Editing a minibinder against a DUF3013 family protein

The target is a DUF3013 family protein from Enterococcus.

Target sequence: MKTNMLTYLDEALTKKIPDYDVALDWDTKNHTIEIILRLFAENKEKLAIDDAAGVESEEEIIEFEDGILLFNPQKSKFAEDDYLAVLPYEGKKGMSKAMLDGLVDYLKDVLDKGQSDLLDFLTDESAAVFELTFDNDVLFALMNSYKTKDGDNYIPYPAY

Starting binder sequence: RVLLRNRRGRDRSEDARPFRRIFRFRLERGADKEEALEVLRQLLGGAERFIFQDEDGNRRIVDREDATDEEIEEAFREFYDEMNQ

Here is the predicted structure of the unmutated complex.
Amino acid sequence: MKTNMLTYLDEALTKKIPDYDVALDWDTKNHTIEIILRLFAENKEKLAIDDAAGVESEEEIIEFEDGILLFNPQKSKFAEDDYLAVLPYEGKKGMSKAMLDGLVDYLKDVLDKGQSDLLDFLTDESAAVFELTFDNDVLFALMNSYKTKDGDNYIPYPAY
Amino acid sequence: RVLLRNRRGRDRSEDARPFRRIFRFRLERGADKEEALEVLRQLLGGAERFIFQDEDGNRRIVDREDATDEEIEEAFREFYDEMNQ
Repeated sequence: MKTNMLTYLDEALTKKIPDYDVALDWDTKNHTIEIILRLFAENKEKLAIDDAAGVESEEEIIEFEDGILLFNPQKSKFAEDDYLAVLPYEGKKGMSKAMLDGLVDYLKDVLDKGQSDLLDFLTDESAAVFELTFDNDVLFALMNSYKTKDGDNYIPYPAY
Repeated sequence: RVLLRNRRGRDRSEDARPFRRIFRFRLERGADKEEALEVLRQLLGGAERFIFQDEDGNRRIVDREDATDEEIEEAFREFYDEMNQ
């Protein structure tokens, strides 16, 4: 069985992040894989909350979605501001196993903090803005911790 | 109050029911059908919902609880064929 970035992420996310809703989006034309992070919280106060496009809602359940884009620097086109983070992969060679392992570990922490921050945002009348926090330095430290286990091994990009 | 960079998915049901794992495949006309299908087959064990989307935004949604692996593959083939007419 041939492992690729999608199947590797699917297995790692299932094992390490079973409590959160995480989607994988493969855009074959743009040569991207997006890891889509989803958080839910009850809006007990029915606060009017704007999304990023300025659309106001008073939904009973707040749904928040953001993403990490894995992109091909030679083929992909995107606006960085659309994503929580953007990370390059190396064409057909894909992405290092250490980076993928570090990323999945870090995303659990991002989601745990994000879920807590979302609840605080909904209960603190002074809170004006919610967003996820993603620190590249923390990610690279986790990636480096995996280099001993994973070496220089790469996980290839899927066929397209 | 603002949810910064909230990009709500367009593929959600109105009841906002969470799905643990969703795979969305965005397909271009002319993509190699058999290579894309082979990747789909490798992912059939993981996802609860599969979404196939073309360049015009048309979607086909298949929930794992409602379909066998063979039915998911058939839905992909039908969607791909319609996309490339």

All structures and changes in binding described here are computed predictions, and none has been checked by measurement.

The first variant carries p.Leu3Tyr, and its predicted binding is about the same as that of the parent, meaning the best design so far. Binder Leu3, in the first strand, lies against target Ile49, Phe64, Phe121 and Phe130. Tyrosine instead rests on target Asp51 and Val129, and its backbone pairs with target Ala128 and Phe130 rather than Asp50. The strand appears to accommodate the larger side chain by shifting position. The edit is not kept.

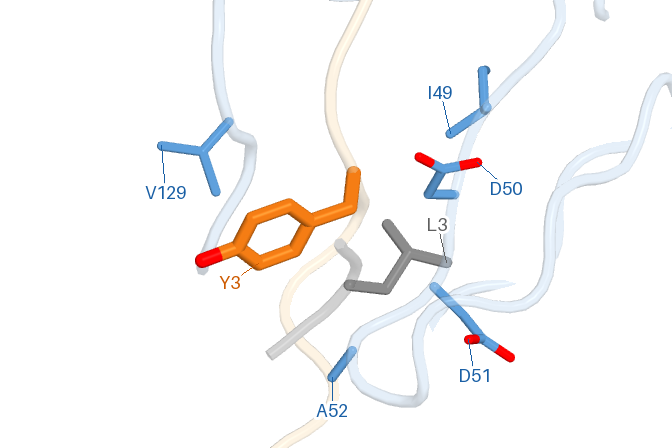
The p.Leu3Tyr site, with the old side chain in gray, the new one in orange, and target Ile49, Asp50, Asp51, Ala52 and Val129 in blue. Only one of the repeated predictions is pictured each time, with dashes for its possible hydrogen bonds; the discussion ignores those that don't recur across predictions.

With p.Arg12Gln, predicted binding is essentially unchanged. Arg12, in the binder's long loop, forms salt bridges with target Glu63 and Glu65 but also sits near the positive charge of target Arg38. Glutamine makes no lasting contact. Losing an attraction and a repulsion together may leave little net effect, and the parent retains Arg12.

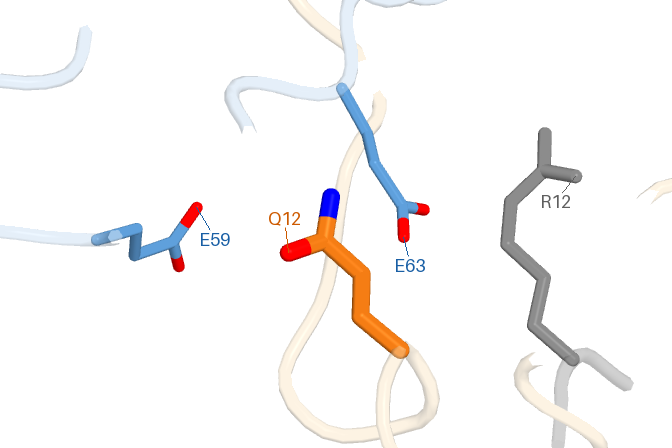
The p.Arg12Gln site with target Glu59 and Glu63.

The edit p.Glu14Leu gives a better predicted binder. Glu14, in the same binder loop, has no stable partner, whereas leucine settles against target Ile36 and Arg38. A nonpolar side chain can cover both isoleucine and the hydrocarbon stem of arginine, which plausibly anchors the loop. Elsewhere, binder Arg12 loses its salt bridges and its proximity to target Arg38. The first strand also seems to shift, with binder Arg1, Leu3 and Leu4 now meeting target Asp50, Asp51 and Phe121, respectively. This variant becomes the parent.

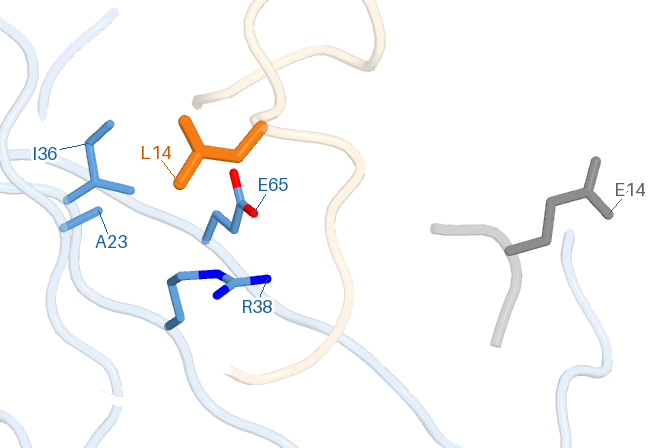
The p.Glu14Leu site with target Ala23, Ile36, Arg38 and Glu65.

At the same position, p.Leu14Gly is disfavored by the calculation. Glycine has no side chain to lay against target Ile36 and Arg38, and binder Arg8 also loses its packing against target Ile36 and Glu65. Since neither glutamate nor glycine holds this patch, the advantage of leucine probably comes from its nonpolar bulk and not merely from removing a charge. Leu14 stays.

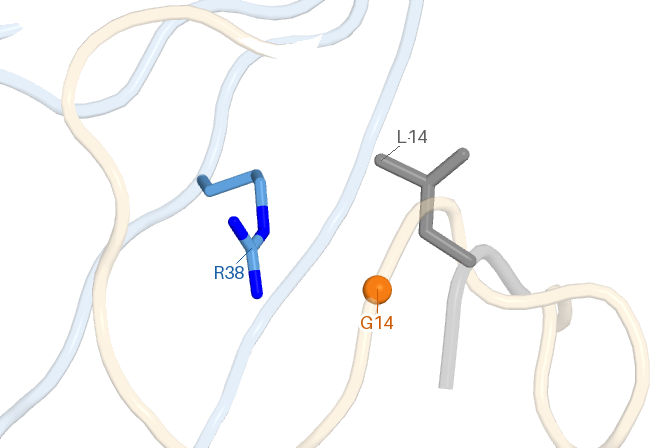
The p.Leu14Gly site with target Arg38.

The next variant combines p.Phe19Glu and p.Leu27His, and predicted binding is weaker. At binder loop position 19, both residues make a backbone hydrogen bond to target Asp21. In the second strand, binder Leu27 only grazes target Thr28, while histidine lies against target Tyr160 and hydrogen bonds to it. Binder Glu28, however, loses its backbone hydrogen bond to target Thr28. That loss, or the new negative charge near target Asp21, may outweigh the gain, but the effects of the two edits cannot be separated. Neither is kept.

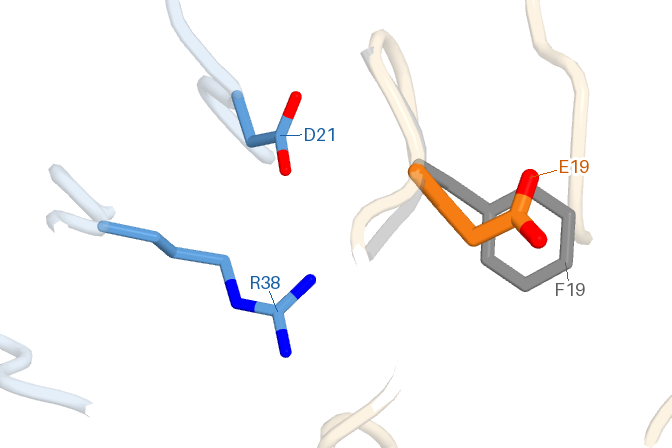
The p.Phe19Glu site with target Asp21 and Arg38.

At the binder's amino terminus, p.Arg1Gln makes little difference to predicted binding. Arginine forms a salt bridge with target Asp50, whereas glutamine only brushes target Ala128. The salt bridge from binder Arg5 to target Glu131 also disappears. These charge pairs seem to contribute little overall, as is common where water competes for them. The parent is unchanged.

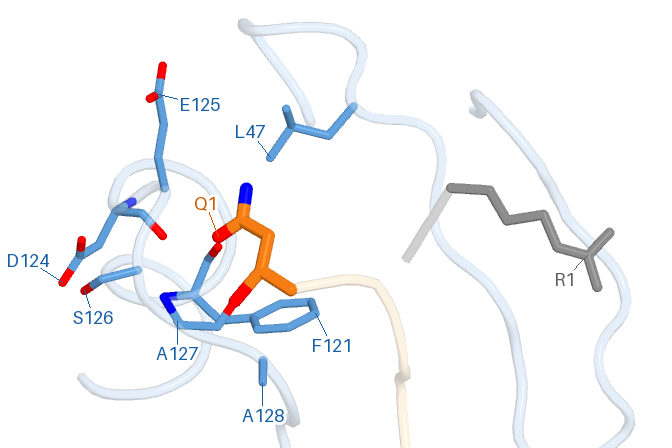
The p.Arg1Gln site with target Leu47, Phe121 and Asp124 through Ala128.

Together, p.Arg17His and p.Gln42Ile produce a much poorer predicted binder. Binder Arg17, in the loop, has a marginal contact with target Arg38 that histidine does not maintain. Binder Gln42, in the first helix, hydrogen bonds to target Asn4 and rests on Thr7; isoleucine still reaches Thr7, but its side chain cannot hydrogen bond. Binder Arg8 also loses its contacts with target Ile36 and Glu65, including a salt bridge. The lost polar interactions may explain the result, although neither edit can be blamed alone. Both are discarded.

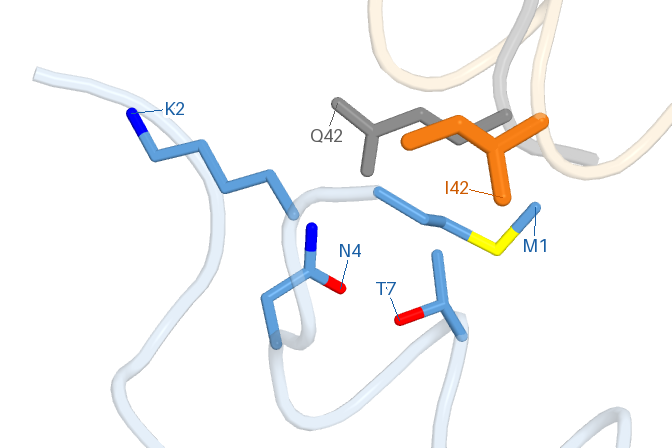
The p.Gln42Ile site with target Met1, Lys2, Asn4 and Thr7.

The calculation is indifferent to p.Phe19Tyr. Binder Phe19 engages target Asp21 through a backbone hydrogen bond, while tyrosine makes only glancing contact with target Asp21 and Arg38. Contacts elsewhere are both gained and lost, and the added hydroxyl appears to find no useful partner. Phe19 remains in the parent.

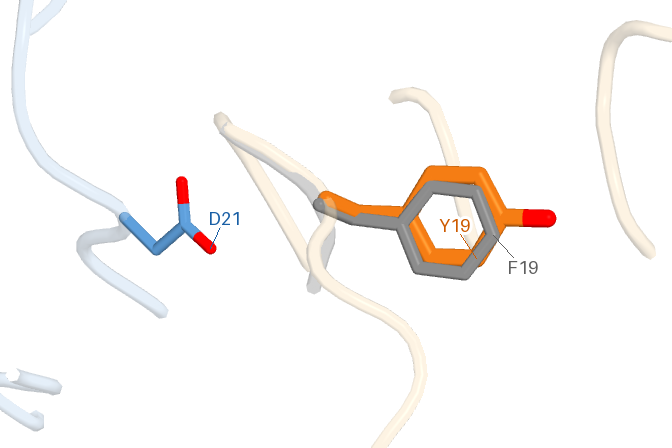
The p.Phe19Tyr site with target Asp21.

With p.Phe25Ala, predicted binding is far weaker. Phe25, in the binder's second strand, lays its ring against target Trp26. Alanine makes no persistent contact, and the binder adopts a different pose on the target. This suggests that the aromatic ring helps set the position of the whole binder, perhaps by supporting its fold as well. The edit is rejected.

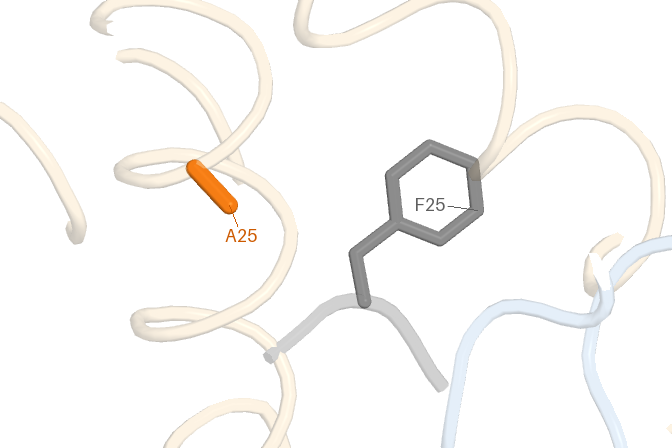
The p.Phe25Ala site, with the old binder superimposed on the new pose.

The variant carrying p.Asn6Asp is predicted to bind about as well as the parent. Both residues, in the binder loop just after the first strand, sit against target Phe64 and Glu65. Aspartate adds a hydrogen bond to the backbone of target Glu65, but binder Arg5 loses its salt bridge to target Glu131, and binder Leu14 slips off target Arg38. The similar shape and offsetting changes may explain the tie. Asn6 is retained.

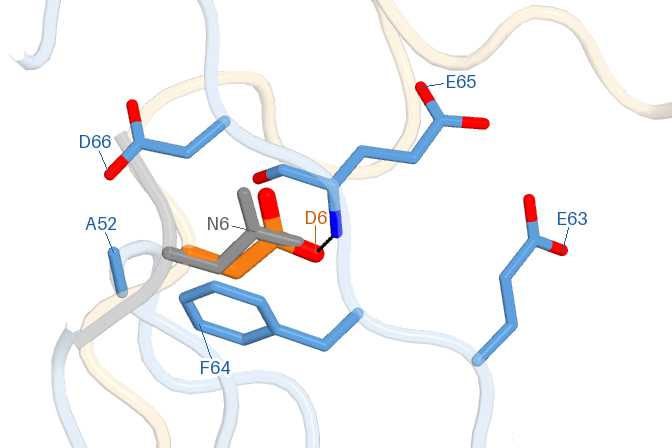
The p.Asn6Asp site with target Ala52 and Glu63 through Asp66.

The pairing of p.Arg1Gln and p.Val2Leu is favored by the calculation. Binder Gln1 replaces the salt bridge to target Asp50 with a hydrogen bond. In the first strand, binder Val2 touches target Ile49 and Phe121; the longer leucine keeps both and reaches target Leu47, although backbone pairing with target Ala48 is lost. Binder Leu4 also gains contact with target Ile62. Because p.Arg1Gln alone makes little difference on this same parent, fuller nonpolar packing by Leu2 is the likelier cause, though the edits could cooperate. Both pass into the new parent.

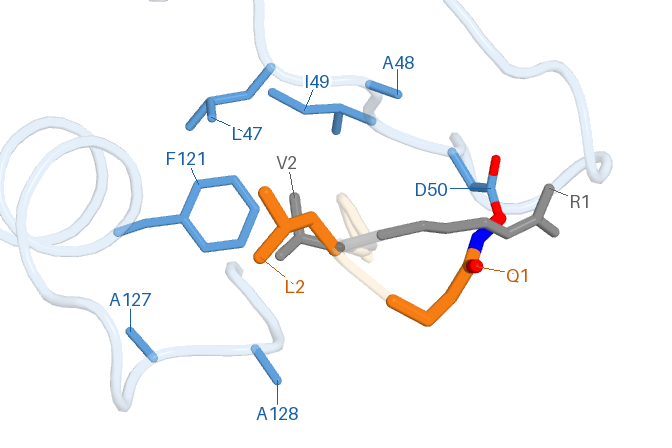
The p.Arg1Gln and p.Val2Leu sites with target Leu47 through Asp50, Phe121, Ala127 and Ala128.

Introducing p.Asp15Arg makes predicted binding much weaker. Asp15, in the binder loop, has a backbone hydrogen bond to target Arg38, whereas arginine only skims target Arg38 and Glu63. The loop gains backbone hydrogen bonds elsewhere, but binder Arg7 leaves target Asp82, binder Arg10 leaves target Val55, and binder Arg12 loses a salt bridge to target Glu34. A positive charge near target Arg38 may unsettle the loop, even though the target is acidic overall. The parent keeps Asp15.

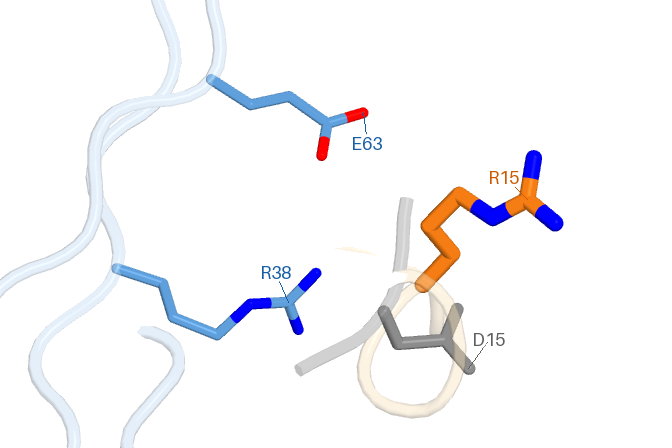
The p.Asp15Arg site with target Arg38 and Glu63.

The edit p.Ile22His is strongly disfavored by the calculation. Both residues, in the binder's second strand, pair through the backbone with target Leu24, so the local contacts do not explain the result. Isoleucine's branched side chain suits a β-strand, and histidine may support this one less well. Loop contacts also rearrange, including loss of the salt bridge from binder Arg12 to target Glu34. Ile22 stays.

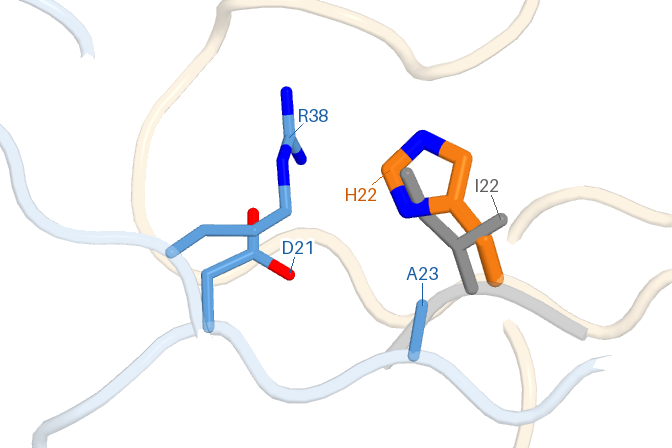
The p.Ile22His site with target Asp21, Ala23 and Arg38.

Further along that strand, p.Arg26Glu yields a poorer predicted binder. Binder Arg26 forms salt bridges with target Asp25 and Asp27. Glutamate preserves the backbone pairing with target Trp26 and Thr28 but places a negative charge beside both aspartates. Binder Arg20 also loses its salt bridge to target Asp21. Turning attraction into repulsion is the likely cost, and the edit is dropped.

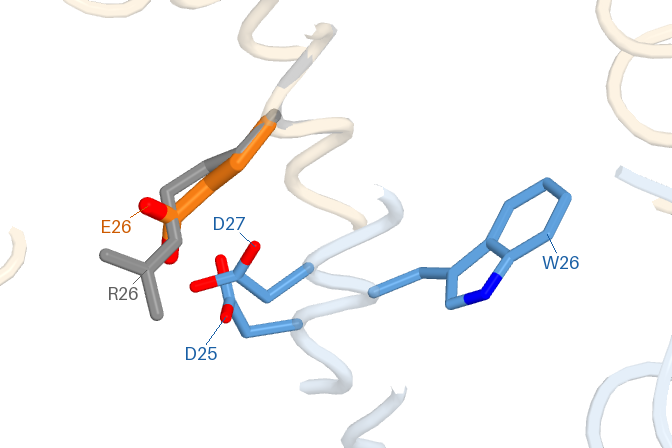
The p.Arg26Glu site with target Asp25, Trp26 and Asp27.

With p.Gly46Ser, predicted binding is stronger. Gly46, in the binder's first helix, scarcely reaches target Asp10, while serine hydrogen bonds to it. Binder Arg21 also gains a salt bridge to that aspartate, and exchanges hydrogen bonds to the target backbone at Leu13 and Ile17 for ones at Asp10 and Val22. A small hydroxyl donor suits a carboxylate, and replacing glycine may also steady the helix. The edit is kept.

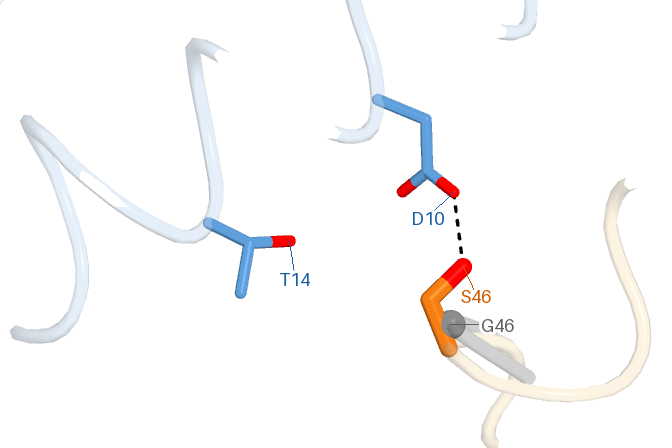
The p.Gly46Ser site with target Asp10 and Thr14.

The best design overall carries p.Arg1Gln, p.Val2Leu, p.Glu14Leu and p.Gly46Ser. Its predicted binding is far stronger than that of the starting design, and its interface is modelled with confidence.

Final binder sequence: QLLLRNRRGRDRSLDARPFRRIFRFRLERGADKEEALEVLRQLLGSAERFIFQDEDGNRRIVDREDATDEEIEEAFREFYDEMNQ

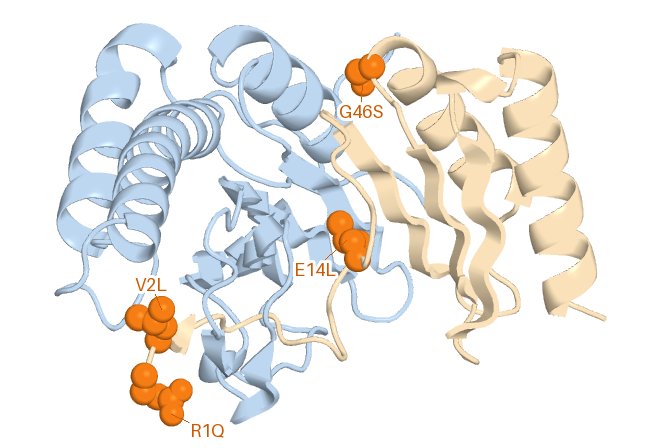
The whole final complex, with the target in pale blue, the binder in pale orange and the side chains that differ from the start as orange spheres.

For this target, the predictions favor a binder that pairs its strands with the target backbone and adds nonpolar packing around them. Binder Leu2 and Leu4 together cover target Leu47, Ile49, Ile62, Phe64, Phe121 and Phe130. Binder position 14 is best served by leucine against target Ile36 and Arg38, position 25 by an aromatic ring against target Trp26, and position 22 by isoleucine rather than histidine. Among polar residues, the calculation favors binder Arg26 beside target Asp25 and Asp27, and a small hydrogen bond donor at binder position 46 facing target Asp10. Binder Gln42 is worth preserving for its bond to target Asn4, although that evidence comes from a double edit.

The predictions tolerate the single edits tried at binder positions 1, 3, 6, 12 and 19. They disfavor removing bulk at 14 or 25, placing arginine at 15 or glutamate at 26, and combining His17 with Ile42 or Glu19 with His27. Charge is best matched to the neighboring target residues rather than to the target's overall acidity.